# Side-chain swaps in a minibinder against the ribonuclease P protein component

The starting design is a 64-residue minibinder, with an acidic N-terminal loop leading into two helices. How it sits on its target is uncertain, because the modelling does not settle on a placement. That target is the ribonuclease P protein component from Nitrospiraceae.

Target sequence: MSDVSSRCPPVFLKKTEDFERVKREGKRITTRFFNVVSCRSGLGNPRVGIVVGRRLGNAVVRNRGKRIFRELVRHTYQNLLQDHDIVVFPKRPALELRHQRLQEIWTTTLISQELMFSPNPSCPPCQGGEMSVKRCVK

Starting binder: NNDEDEMSDEEEAMFDRFMDRNYEELRAEVMRQARERGEVLDDFQFYLNFYILARPVFTRLLLQ

All structures here are computer models, and the binding effects are predicted from those models rather than measured. Each variant is built on the best design so far, the baseline, and compared with it. Swaps always refer to binder residues.

## Y23D

When Y23D is introduced into the starting design, predicted binding is essentially unchanged. The swap trades an aromatic ring on helix 1 for a short carboxylate. Neither version docks reliably, so there are no contacts to compare, and the starting design remains the baseline.

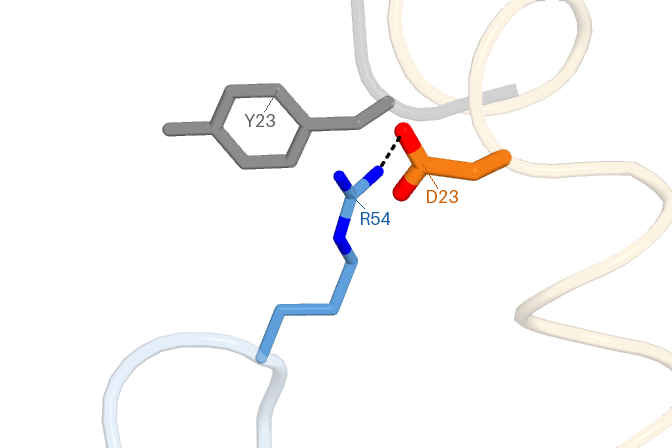
Y23D beside target R54, with the old side chain in gray, the new one in orange and the target residue in blue. These views use one predicted model apiece and draw its polar contacts as dashes; the text follows the consensus of the predictions, so the two can differ.

## E12R and Y51L

The prediction for E12R with Y51L is that binding is down. One swap reverses a charge on helix 1, and the other puts a smaller, aliphatic side chain in place of a tyrosine on helix 2. With the placement still uncertain, we cannot trace the loss to a contact or to either swap. Both are dropped.

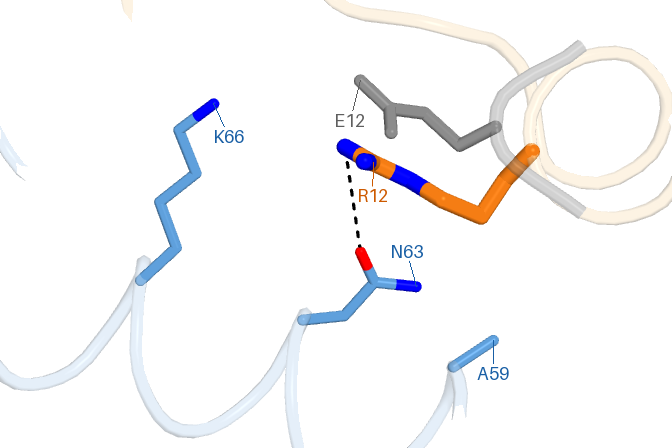
E12R with target A59, N63 and K66, the old binder superimposed on the new pose.

## P56R

The change is P56R, and the modelled hold on the target is far tighter. The binder now takes up a well-defined position, in which the new arginine on helix 2 lies against target T16 and forms a salt bridge with target E20.

Proline lacks a backbone amide hydrogen and tends to distort a helix, so removing it may steady helix 2. Arginine also reaches an acidic spot on a largely basic protein. Either effect could contribute, and this variant becomes the baseline.

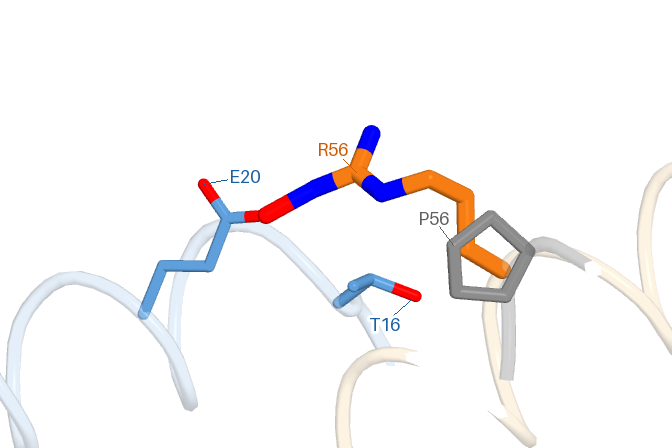
P56R with target T16 and E20.

## R55D

Against the new baseline, R55D sharply lowers predicted affinity. Binder R55, on helix 2, hydrogen-bonds to the backbone of target K14 and rests against target F19. With aspartate there, the binder no longer has a dependable placement. Aspartate is probably too short to cover the ring, and it cannot donate a hydrogen bond as arginine does. The arginine stays.

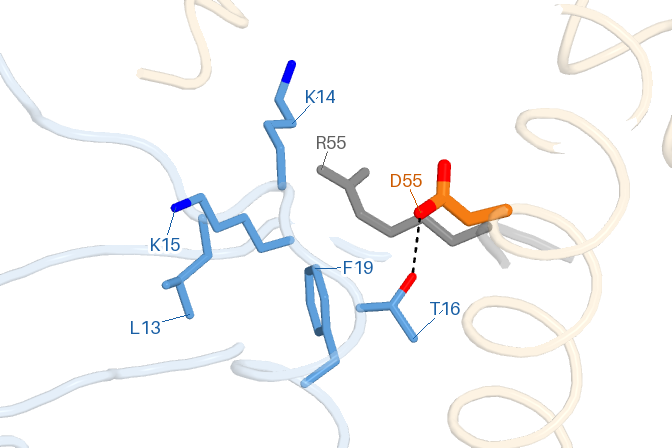
R55D with target L13, K14, K15, T16 and F19.

## D20K and F44G

Computed affinity following D20K and F44G turns out far lower. In the baseline, binder D20 on helix 1 forms salt bridges with target R54 and R62, plus a backbone hydrogen bond to that R54. Binder F44 on helix 2 lies across target R28, N35, V37 and F89, all on strands.

After the swaps, the docking is again uncertain. Lysine brings positive charge toward the arginines, while glycine removes the packing side chain and may loosen the helix. We cannot apportion the damage, and neither swap is kept.

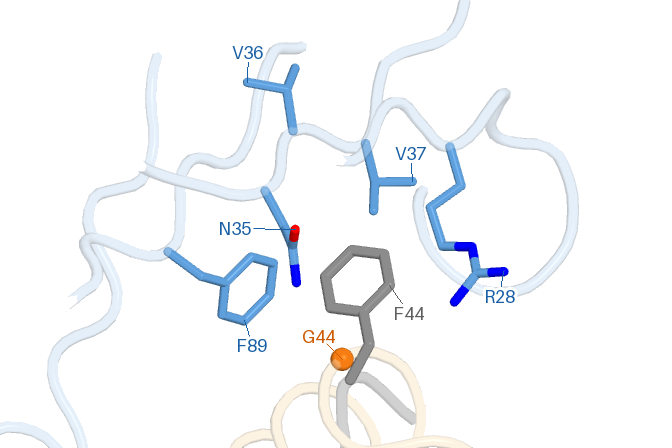
F44G with target R28, N35, V36, V37 and F89.

## Y47E

With Y47E, the binder is predicted to hold the target more firmly. The helix 2 tyrosine touches target G53, R55 and F89. Glutamate keeps the contacts with R55 and F89, and binder F44 additionally reaches target V36. A carboxylate plausibly suits the positive surroundings of target R55, although this model shows packing there without a salt bridge. Y47E joins the baseline.

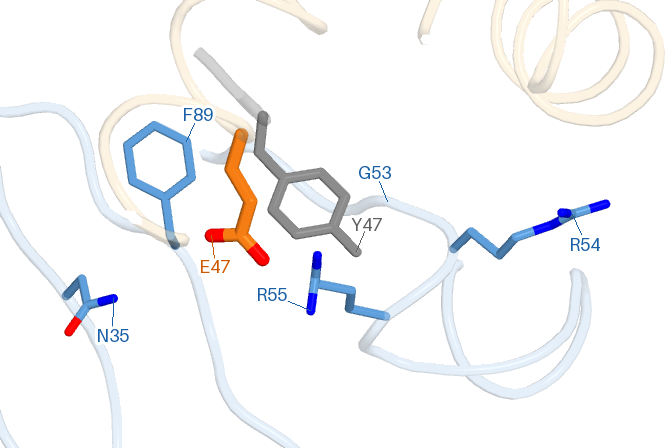
Y47E with target N35, G53, R54, R55 and F89.

## R55V

When R55V is introduced, modelled binding is weakened. Valine still touches target T16, but gives up the arginine's hydrogen bond to the target K14 backbone and its contact with target F19. Binder F44 also slips off target V36. Together with the aspartate result, this suggests that the position needs reach and a hydrogen-bond donor, beyond simply avoiding negative charge. The baseline stands.

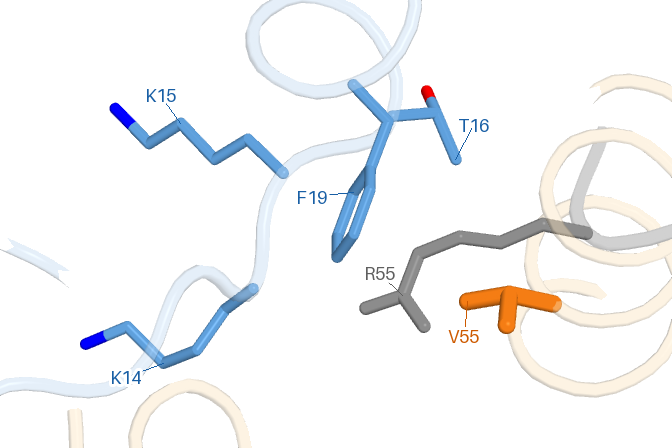
R55V with target K14, K15, T16 and F19.

## L48M

The call for L48M is that predicted binding is flat. Binder L48 on helix 2 sits against target K23 and F89, and methionine keeps both while extending to target V22. Meanwhile, binder Q45 loses its packing with target R28, as does binder N49 with target K23. The gain and losses may cancel, and leucine is retained.

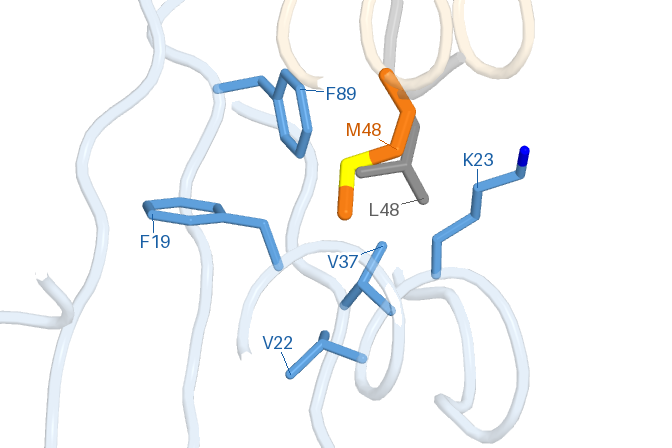
L48M with target F19, V22, K23, V37 and F89.

## R37D

The change is R37D, and the computed hold is neither tighter nor looser. Binder R37 on helix 1 puts a positive charge near target K23, whereas aspartate makes no lasting contact. Relieving that repulsion sounds useful, but it may cost little between flexible side chains in the first place. The swap is not kept.

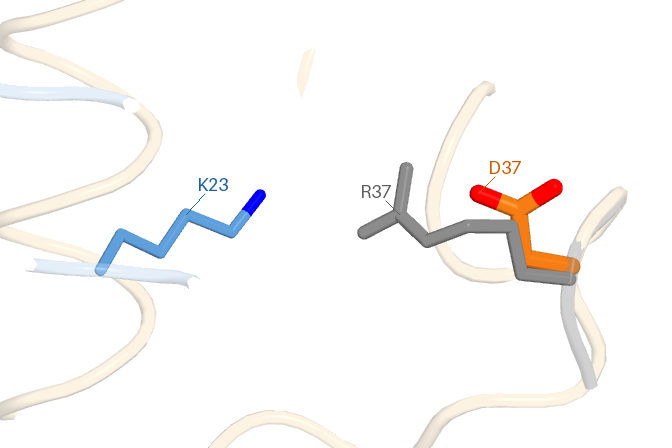
R37D with target K23.

## F46Y

F46Y keeps predicted affinity at baseline. Neither ring at this helix 2 position engages the target consistently, so the added hydroxyl has no evident partner there. Binder R56 registers a contact with target T16 in this variant, without appreciable benefit. Phenylalanine stays.

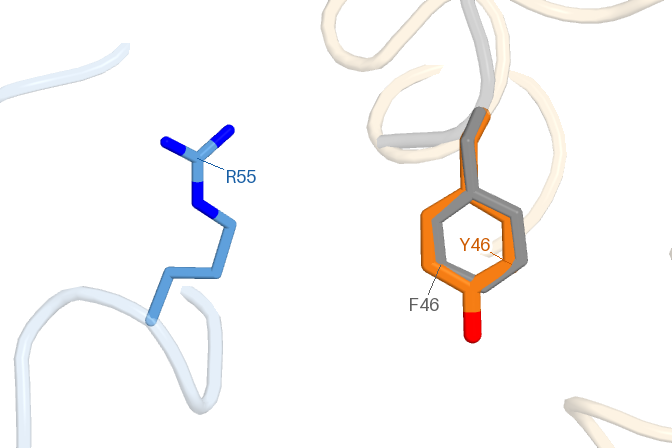
F46Y with target R55.

## L48K and N49E

Modelled affinity following L48K and N49E turns out much lower. On helix 2, the new lysine still lies against target K23 and F89, and the glutamate replaces the asparagine's hydrogen bond to target K23 with a salt bridge. Elsewhere, binder D5 meets target K15, binder R37 is no longer near target K23, and binder Q45 leaves target R28.

The contacts alone hardly explain so large a loss. One possibility is that a charge in leucine's hydrophobic site, beside another lysine, costs more than the salt bridge repays, but the swaps are not tested separately. Both are discarded.

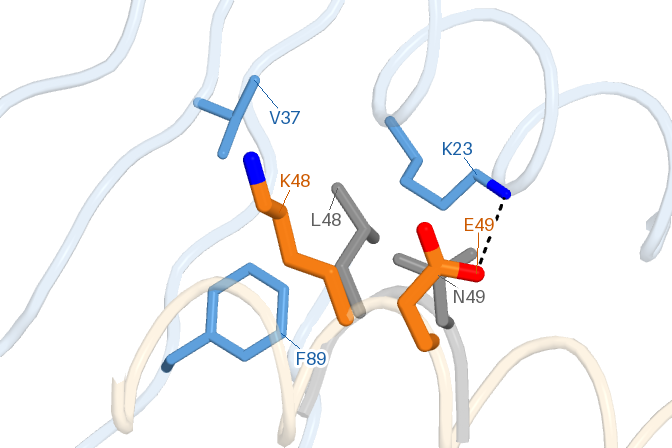
L48K and N49E with target K23, V37 and F89.

## I52Y

With I52Y, the binder is expected to hold the target far less firmly. Binder I52 on helix 2 nestles against F19, E20 and K23 on a target helix. Tyrosine touches only E20, and the salt bridge from binder R56 to that glutamate disappears. The ring is probably too bulky for the site and disturbs the next helical turn as well. Isoleucine stays.

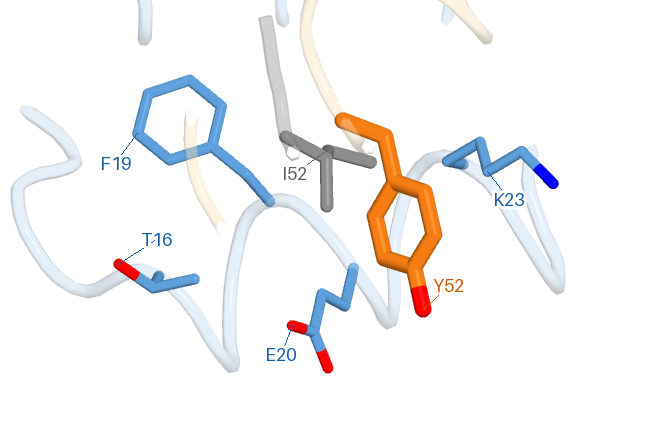
I52Y with target T16, F19, E20 and K23.

## E4R and F44Q

When E4R and F44Q are introduced together, predicted binding improves. Binder position 4, in the N-terminal loop, has no persistent partner before or after. At position 44, glutamine gives up target V36 and V37, stays against target R28, N35 and F89, and adds a hydrogen bond to R28.

Binder D5 also gains contact with target K15. Binder E47 loses its packing with target R55 and binder N49 its packing with target K23, while binder R37 no longer lies near that lysine. An amide may suit this partly polar strand surface, but neither swap can be credited alone. Both enter the baseline.

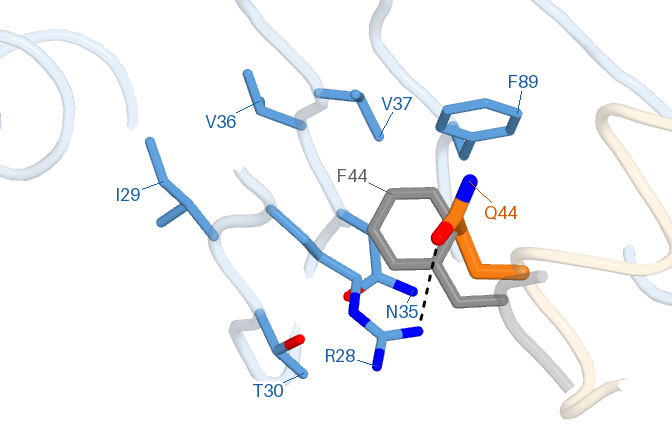
F44Q with target R28, I29, T30, N35, V36, V37 and F89.

## D43E

For D43E, the computed call is that binding is flat. Either acid at this helix 2 position lies against target R55 and forms a salt bridge with it. The flexible arginine presumably accommodates the extra methylene, and the baseline keeps aspartate.

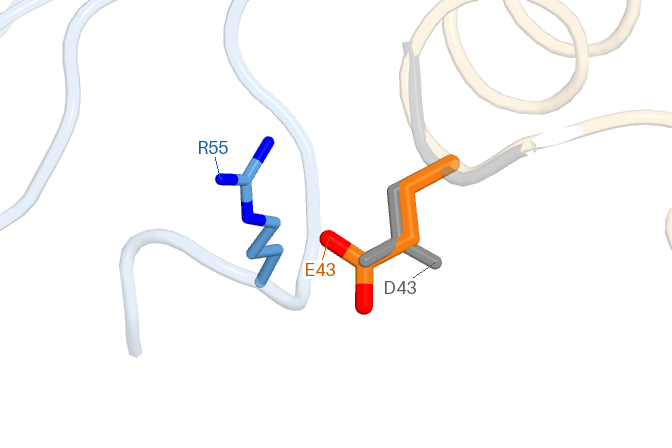
D43E with target R55.

## F15L

The change is F15L, and the predicted hold is tighter. Neither side chain at this helix 1 position makes a sustained contact with the target, so the contacts do not explain the gain. Leucine might alter the binder's internal packing, though that is conjecture. F15L is carried forward.

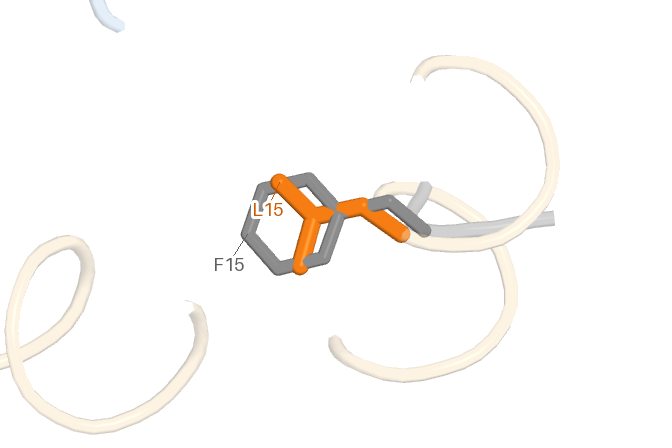
F15L, with no target residue near enough to be drawn.

## D16Y

D16Y leaves expected affinity at the level of the baseline. Binder D16 on helix 1 forms a salt bridge with target R62, whereas tyrosine leans on target V52. Binder M7 gains a backbone hydrogen bond with target K14, and binder D9 a salt bridge with the same lysine, but binder E47 loses a salt bridge that it now makes with target R55 in the baseline. This looks like an even trade, and aspartate stays.

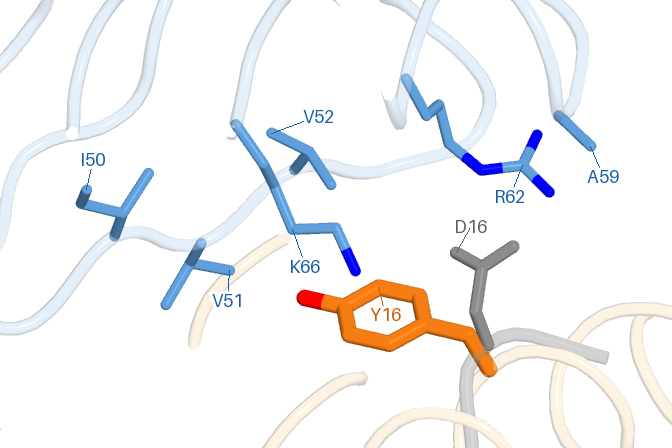
D16Y with target I50, V51, V52, A59, R62 and K66.

## R55D on the current baseline

Predicted affinity following R55D again turns out far lower. This time the binder stays docked, so we can see what goes missing. Aspartate keeps a hydrogen bond to target T16, but loses the one to the target K14 backbone and the packing against target T16 and F19.

Binder D5, E6 and R56 also lose their packing with target K15, K14 and E20, respectively, and binder R37 returns near the like charge of target K23. The arginine seems to organize its neighbourhood, and it is retained.

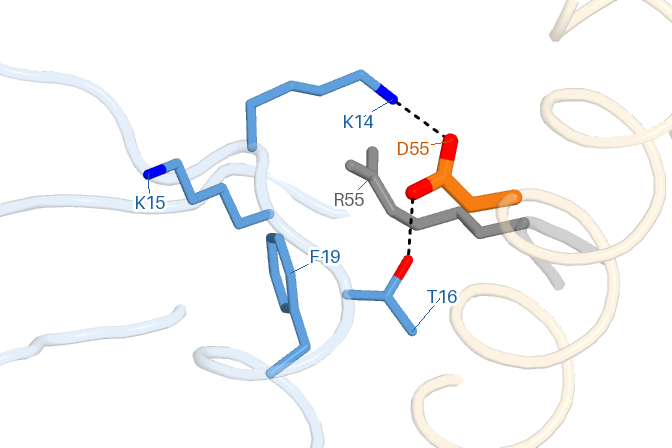
R55D with target K14, K15, T16 and F19.

## D5Y

With D5Y, the binder is modelled as holding the target more firmly. The loop aspartate rests against target K15, while tyrosine only grazes target K14, K15 and T16. The new contacts come from binder D3, which lies against target T16 and makes backbone-to-backbone hydrogen bonds with target T16 and E17.

Binder E12 loses a salt bridge with target R70, and binder R56 its packing with target E20. The benefit is probably indirect, arising from a loop conformation that lets the main chains pair. D5Y joins the baseline.

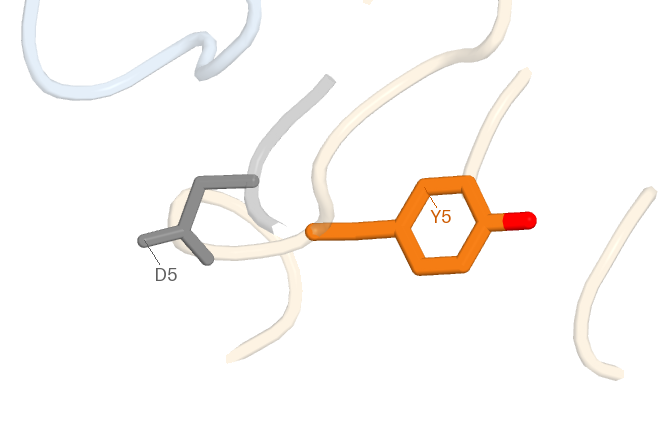
D5Y, with the old binder superimposed on the new pose and no target residue near enough to be drawn.

## D20Y

When D20Y is introduced, computed binding is essentially unchanged. Tyrosine preserves the backbone hydrogen bond to target R54 but gives up the salt bridges with target R54 and R62, and binder Q44 loses contact with target N35. Those bridges appear dispensable here, which hints that the earlier D20K and F44G result owes more to the added positive charge, the glycine or both. The swap is not kept.

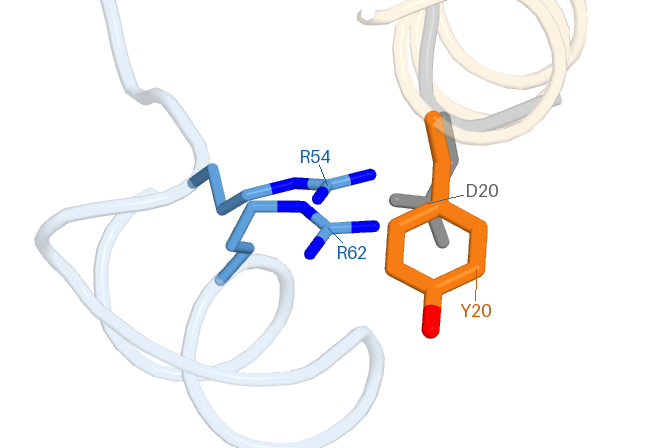
D20Y with target R54 and R62.

## The design with E4R, D5Y, F15L, F44Q, Y47E and P56R

The best design of the series carries these six swaps. It has a confidently modelled interface and is predicted to bind far better than the start.

Final binder: NNDRYEMSDEEEAMLDRFMDRNYEELRAEVMRQARERGEVLDDQQFELNFYILARRVFTRLLLQ

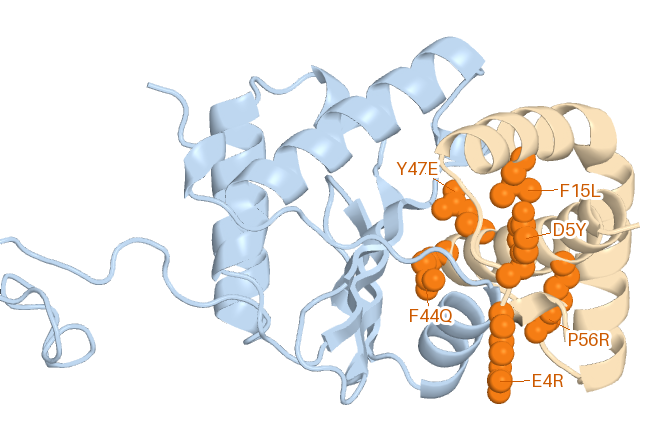
The whole final complex, with the target in pale blue, the binder in pale orange and the side chains that differ from the start as orange spheres.

## What this target wants from a binder

The predictions favor an interface centred on binder helix 2. They favor arginine at position 55, reaching the target K14 backbone and target T16 and F19, and arginine over proline at 56, opposite target E20. Position 52 suits a compact hydrophobic residue such as isoleucine, against target F19 and K23, while position 48 accepts leucine or methionine. Glutamate is preferred to tyrosine at 47, and glutamine at 44 does well in combination with E4R.

The models also favor an N-terminal loop that runs along target K14 to E17. In the final complex, binder D3 and M7 pair with the target backbone, and binder R4 and E6 form salt bridges with target E17 and K15, respectively. Tyrosine at binder position 5 and leucine at 15 help with little or no direct contact. Binder acids at 9, 16, 20, 42 and 43 complement the basic surface, although 16 and 20 each tolerate tyrosine.

The predictions argue against short side chains at binder position 55 and a bulky ring at 52. They also disfavor L48K with N49E, D20K with F44G and, less strongly, E12R with Y51L, though that evidence applies only to the pairs.